The target was a DUF4253 domain-containing protein from Spirosoma.

Target sequence: MVYCREIYFESYPPSIEKIVERVGQRTGIKVTYLADKWLLTNPANIADFFSLYPDEANTITLLNEGEVTDLLRATLYTLLEMGGYYSEWTC

Starting minibinder sequence: HFAAFFGADGSPLSVRRAFHMATTKVKKGRRWIEELKDFPKYKEELEEMEETLEEIEEALEDFDPNDEEDKELLFVMLYILMMINKWLFARSR

A model of the two together, with the target as the first chain:
């Protein structure tokens, strides 16, 4: 099942590149991504991946399948630190 | 009152943020309806959802942030929007 989270920003959201940079700094994981798909992966754990992309109305959308992983949690936390907000409601 | 609507940090979702979410979810819902129009399997559901989105959009246009009834309605509408968009997203994949 695909889970969708919308992260809202009051102004322009940070670029995906900046988010990935901060997640890497936070976790020590060498985070990889596919620029044309913005799929974030953890090379040390193939189950630790999700999609992250800019969307309309100053939002960033996060899509994952399966369990919430350490990389996904770190990414959500990083988005909040950068001024993002969301509710417990999914898309 | 919908104290169950929290921001990710556990604080209650402000009216201003809830309004922004609602207007955004209307826009996204309309986009997904447009994507699904070519699949006649969902015709009745899409028509009902489109009517609901129009009603919500009209209520948002008349929204008064100082009116307690409007604030309560906003969170009801946000719940409805979440249900609609969850349905639409699942089928637009």
């Amino acid at each position: 099942m695909v889970y969708c989270r919308e992260i809202y920003f009051e102004s322009y959201p940070p670029s995906i590149e900046k988010i990935v940079e901060r997640v890497g700094q936070r976790t020590g994981i060498k985070v990889t991504y596919l620029a044309d798909k913005w799929l974030l992966t953890n090379p040390a754990n193939i189950a630790d991946f999700f999609s992250l992309y800019p969307d309309e109305a100053n939002t960033i959308t996060l899509l994952n399948e399966g369990e919430v992983t350490d990389l996904l949690r770190a990414t959500l936390y990083t988005l909040l630190e950068m001024g993002g907000y969301y509710s417990e409601w999914t898309c | 009152h919908f104290a169950a609507f929290f921001g990710a940090d556990g604080s209650p979702l402000s009216v201003r943020r809830a309004f922004h979410m609602a207007t955004t979810k209307v826009k996204k819902g309309r986009r997904w309806i447009e994507e699904l129009k070519d699949f006649p399997k969902y015709k009745e559901e899409l028509e009902e959802m489109e009517e609901t989105l129009e009603e919500i959009e009209e209520a948002l246009e008349d929204f008064d942030p100082n009116d307690e009834e409007d604030k309560e309605l906003l969170f009801v509408m946000l719940y409805i929007l979440m249900m609609i968009n969850k349905w639409l997203f699942a089928r637009s994949r």

All structures and effects described here come from computational prediction and may not match real binding.

The first candidate was G7L, in a binder loop where glycine only grazed target Y86. The variant was predicted to bind more avidly than the starting design and became the template, the best design so far. Leucine rested against target Y85, and this added hydrophobic contact probably outweighed the lost contact between binder A8 and target L80.

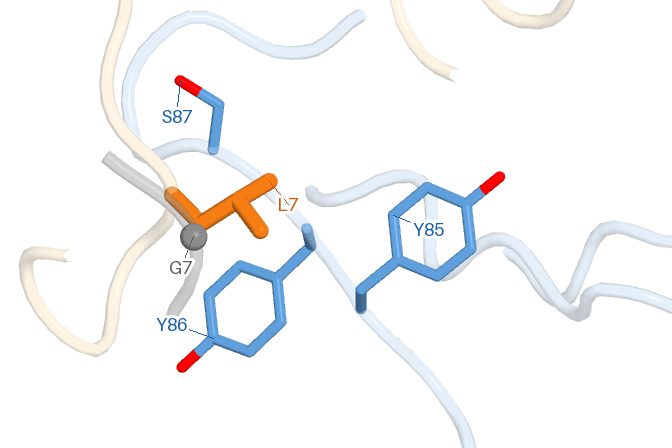
G7L near target Y85, Y86 and S87, with the old side chain gray, the new one orange and target residues blue. The close-ups each come from a single predicted structure, whose polar contacts are dashed; some don't hold up in repeat predictions, and the text doesn't count them.

S92I replaced a serine in helix 3 that had no lasting contact with the target. With S92I, predicted binding held steady, and the template was unchanged. Isoleucine did not engage the target either, so its greater hydrophobicity presumably went unused.

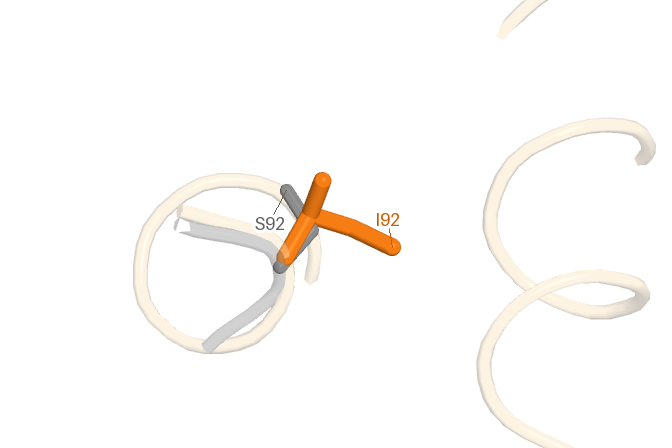
S92I, with no target residue close enough to be drawn.

Next came R17Q/H20Y/R30K/R93Q. In helix 1, R17 formed a salt bridge with target E10 and lay against Y85, H20 hydrogen-bonded to target Y85 and the A57 backbone, and R30 made no steady contact. The terminal R93 touched target V2. Together, the substitutions improved predicted binding and gave the new template.

Q17 kept only the Y85 contact, while Y20 lay against target Y8 and F9 and hydrogen-bonded to the F9 and N58 backbones. K30 stayed free, Q93 merely brushed V2, and binder T24 lost target A57. Tyrosine's ring and hydroxyl offered a plausible explanation, but no single substitution could be credited.

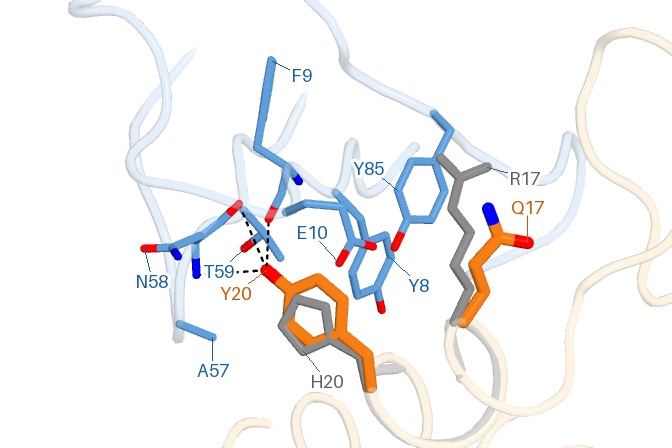
H20Y and R17Q near target Y8, F9, E10, N58 and Y85.

T24V changed a helix 1 threonine that touched target Y8. The variant was expected to bind more avidly than the template and replaced it. Valine kept Y8 and also reached target T59. It has a methyl where threonine has a hydroxyl, which probably suited the nonpolar surfaces of these residues.

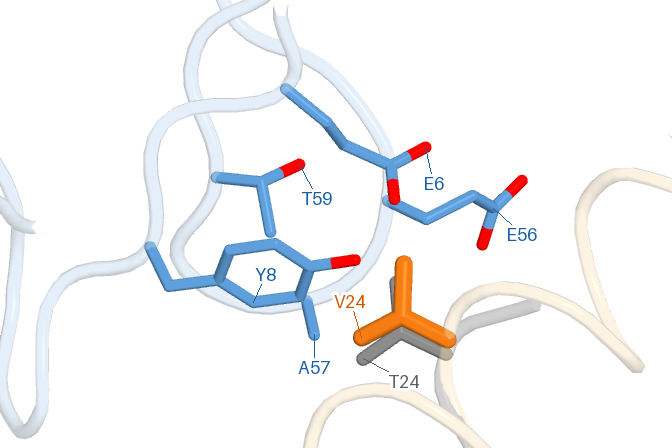
T24V near target Y8, A57 and T59.

K28G removed a helix 1 lysine that formed salt bridges with target E6 and D55, hydrogen-bonded to T61 and lay along E6 and E56. With K28G, modelled binding weakened sharply. The binder could no longer be placed reliably, probably because this acidic patch needed a positive partner. Glycine may also have destabilized the helix.

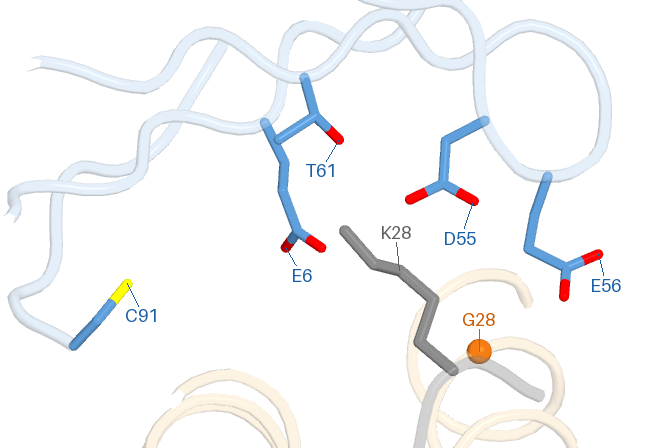
K28G near target E6, D55, E56 and T61.

Y20I replaced the tyrosine that touched target Y8 and hydrogen-bonded to the F9 and N58 backbones. Introduced into the template, it impaired predicted binding. Isoleucine only skimmed target Y8, E10 and Y85, while binder K27 lost target E56 and binder K28 its hydrogen bond to T61. A shorter, branched side chain apparently could replace neither the ring nor the hydroxyl.

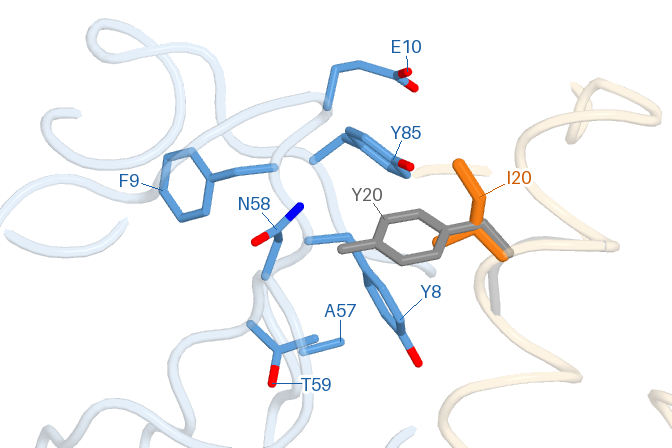
Y20I near target Y8, F9, E10, N58 and Y85.

L7G/Y20R/W32F/R91K altered the same tyrosine, the leucine on target Y85, a helix 1 tryptophan on target C91, and a helix 3 arginine with no steady contact. The variant was predicted to bind far less avidly than the template. G7 only grazed target Y86 and S87, R20 hydrogen-bonded to the F9, A57 and N58 backbones without lying against Y8, and neither F32 nor K91 engaged the target. Lost hydrophobic contact may have contributed, though the effects could not be separated.

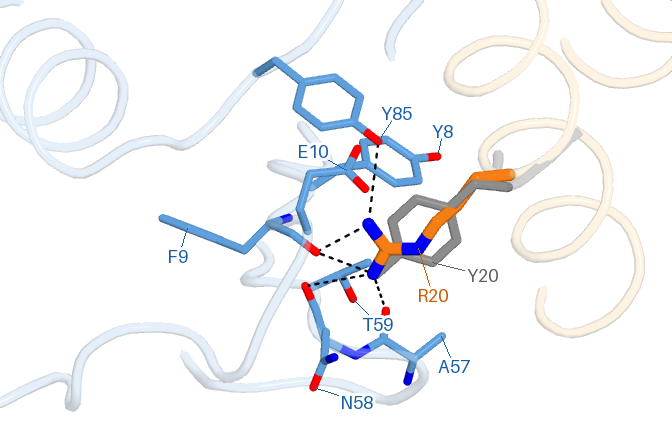
Y20R near target Y8, F9, A57 and N58.

L78K changed a helix 3 leucine that rested on target W89. With L78K, computed binding fell steeply. Lysine made no lasting target contact, suggesting that a charged side chain was a poor replacement for a greasy one beside the tryptophan ring.

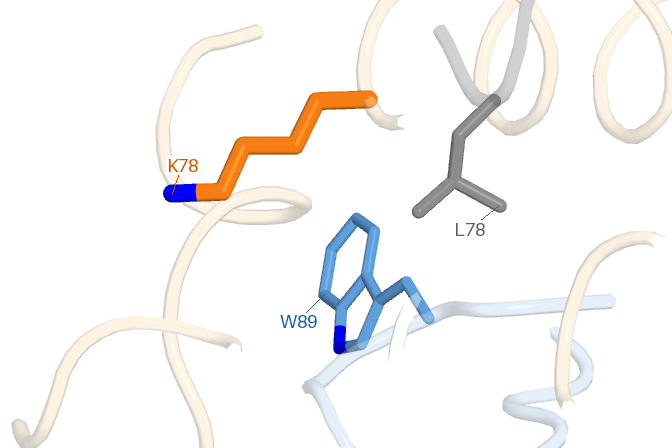
L78K near target W89.

M21R replaced a helix 1 methionine nestled against target Y8 and Y85. This substitution severely impaired predicted binding, and the complex had no dependable arrangement. The likely cost was burying a strongly polar group where a flexible, nonpolar chain had fitted.

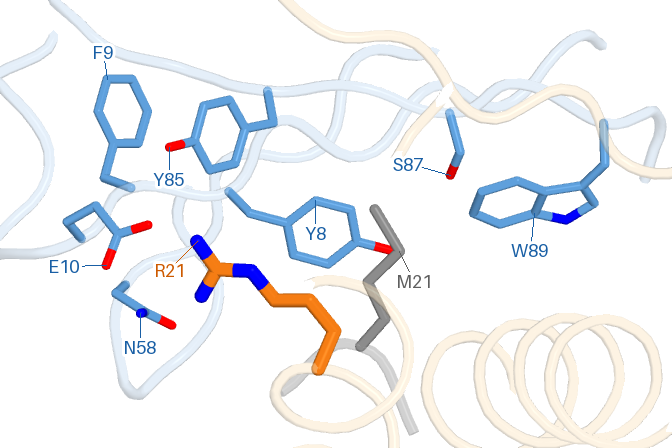
M21R near target Y8, Y85 and W89.

K25Y changed a helix 1 lysine that formed a salt bridge with target E6 and hydrogen-bonded to the C91 backbone. The variant was expected to bind much less avidly than the template. Its position on the target was uncertain, but a bulky, neutral tyrosine could not supply the salt bridge, which probably mattered.

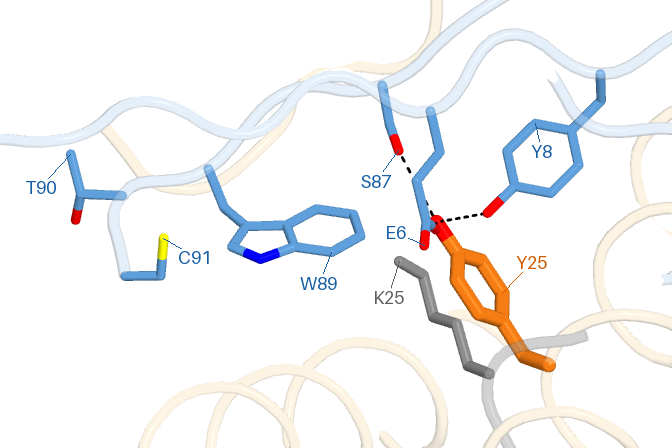
K25Y near target E6, W89 and C91.

Y20R was then tried alone, replacing the tyrosine held against target Y8 and the F9 and N58 backbones. With Y20R, predicted binding weakened greatly. Arginine kept those contacts and added hydrogen bonds to target Y85 and the A57 backbone, plus a salt bridge with E10, although binder K27 and K28 no longer lay against target E56. The contacts did not readily explain so large a drop, a reminder that extra polar bonds need not make a better design.

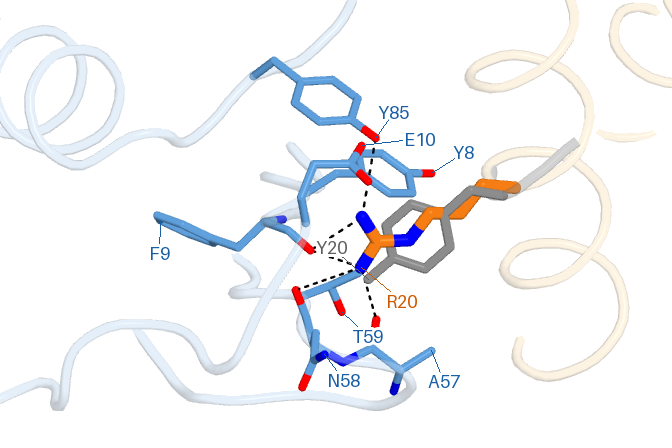
Y20R near target Y8, F9, E10, A57, N58 and Y85.

R16N/Q17M/V24I/K25E changed helix 1 at the salt bridges from R16 to target E10 and from K25 to target E6, and at the contacts of Q17 with target Y85 and V24 with target Y8 and T59. The combination badly impaired modelled binding, leaving no trustworthy placement. Glutamate facing E6 was a likely source of repulsion, consistent with K25Y, but the other substitutions may have contributed.

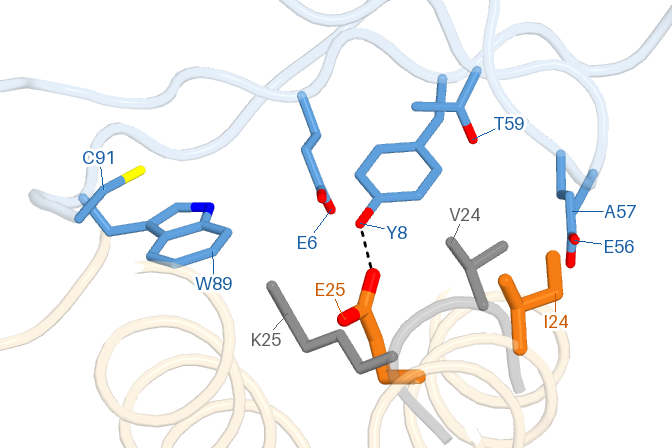
K25E and V24I near target E6, Y8, T59 and C91.

R16N/K28L/L78F/F89L altered R16, paired with target E10, and K28, paired with target E6 and D55. In helix 3, it changed L78 on target W89 and F89 on target V2, C4 and L63. The variant was predicted to bind far less avidly than the template, and its contacts were unresolved. Removing positive charge at 28 echoed K28G, though leucine was not tested alone.

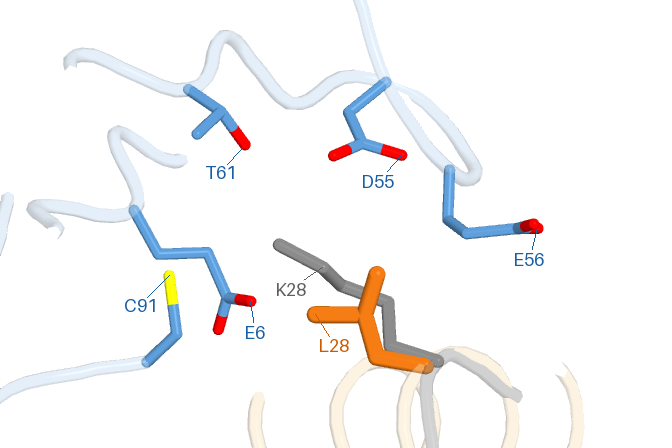
K28L, overlaid on the template's pose, near target E6, D55, E56 and T61.

F89Y added a hydroxyl to the binder ring lying on target V2, C4 and L63. With F89Y, predicted binding weakened. Tyrosine touched the same residues, so the contacts gave no explanation. Perhaps the hydroxyl shed water on this nonpolar patch without finding a partner.

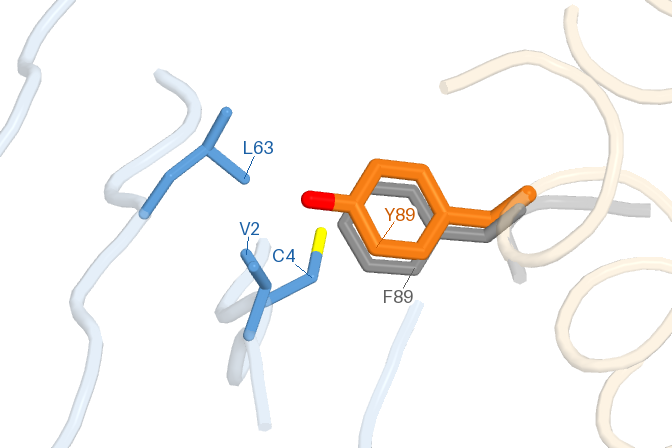
F89Y near target V2, C4 and L63.

L7I/R31N/M82E/N85W changed L7 on target Y85, helix 1 R31 in salt bridges with target D55 and E56, and helix 3 M82 and N85, which respectively rested on target W89 and brushed C91. These substitutions strongly impaired computed binding, and no reliable complex emerged. Losing the salt bridges and putting a charge beside W89 were both plausible causes, neither tested separately.

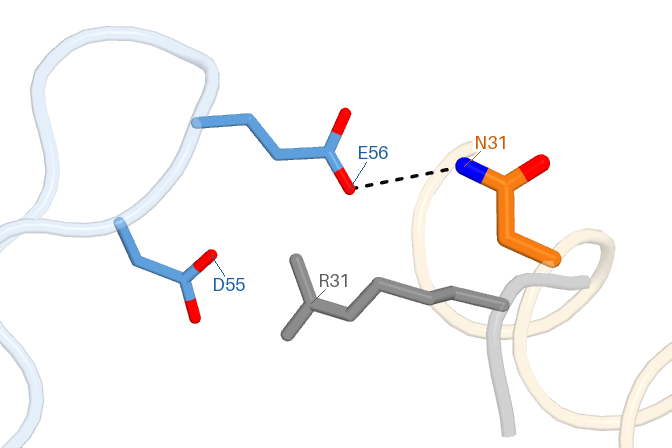
R31N near target D55 and E56.

L7G/Q17R/Y20H/V24T restored starting residues in place of L7 and Q17 on target Y85, Y20 on target Y8, F9 and N58, and V24 on target Y8 and T59. The variant was expected to bind much less avidly than the template. The original contacts largely returned, including the salt bridge from R17 to target E10, while binder K27 lost target E56. This suggested that the restored positions, collectively, explained the earlier gains better than the retained R30K/R93Q.

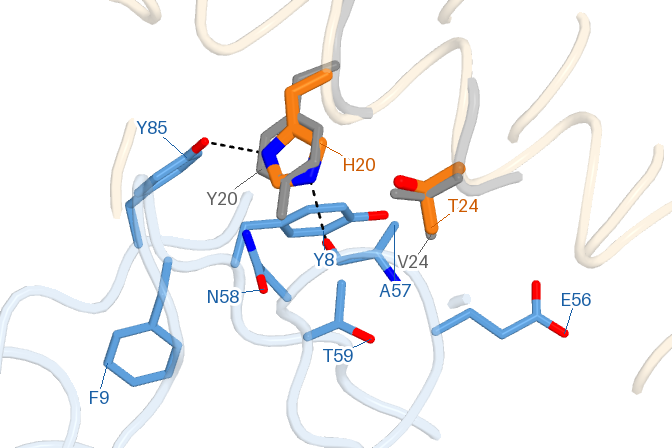
Y20H and V24T near target Y8, F9, A57, N58, T59 and Y85.

M21H replaced the methionine against target Y8 and Y85. With M21H, predicted binding dropped sharply, and the binder's placement was unclear. Histidine, like arginine, is more polar than methionine and differently shaped, so both results pointed to a snug hydrophobic site.

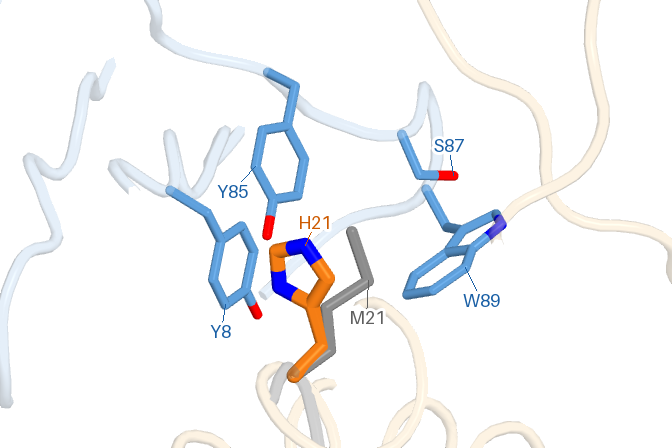
M21H, overlaid on the template's pose, near target Y8, Y85, S87 and W89.

The best design overall carried G7L/R17Q/H20Y/T24V/R30K/R93Q. It had a confidently modelled interface and was predicted to bind far better than the starting design.

Final sequence: HFAAFFLADGSPLSVRQAFYMATVKVKKGKRWIEELKDFPKYKEELEEMEETLEEIEEALEDFDPNDEEDKELLFVMLYILMMINKWLFARSQ

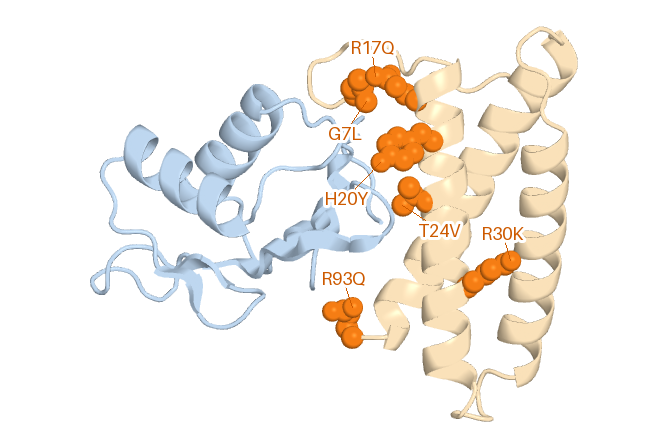
The final complex, with the target pale blue, the binder pale orange and side chains that differ from the start as orange spheres.

The predictions favored nonpolar binder side chains against the target's aromatic residues: L7 on Y85, M21 on Y8 and Y85, V24 on Y8 and T59, and L78 on W89. At binder position 20, tyrosine was preferred to isoleucine or arginine, combining ring contact with backbone hydrogen bonds. At 89, phenylalanine suited target V2, C4 and L63 better than tyrosine. The target's acidic patch around E6 and D55 favored the positive charges of binder K25 and K28. Binder R16, R31, W32 and M82 also made contacts, but were changed only in combinations. The predictions argued against removing the lysines at 25 and 28 or placing polar groups at 21, 78 or 89, and showed no benefit from added hydrophobicity at 92, which did not engage the target.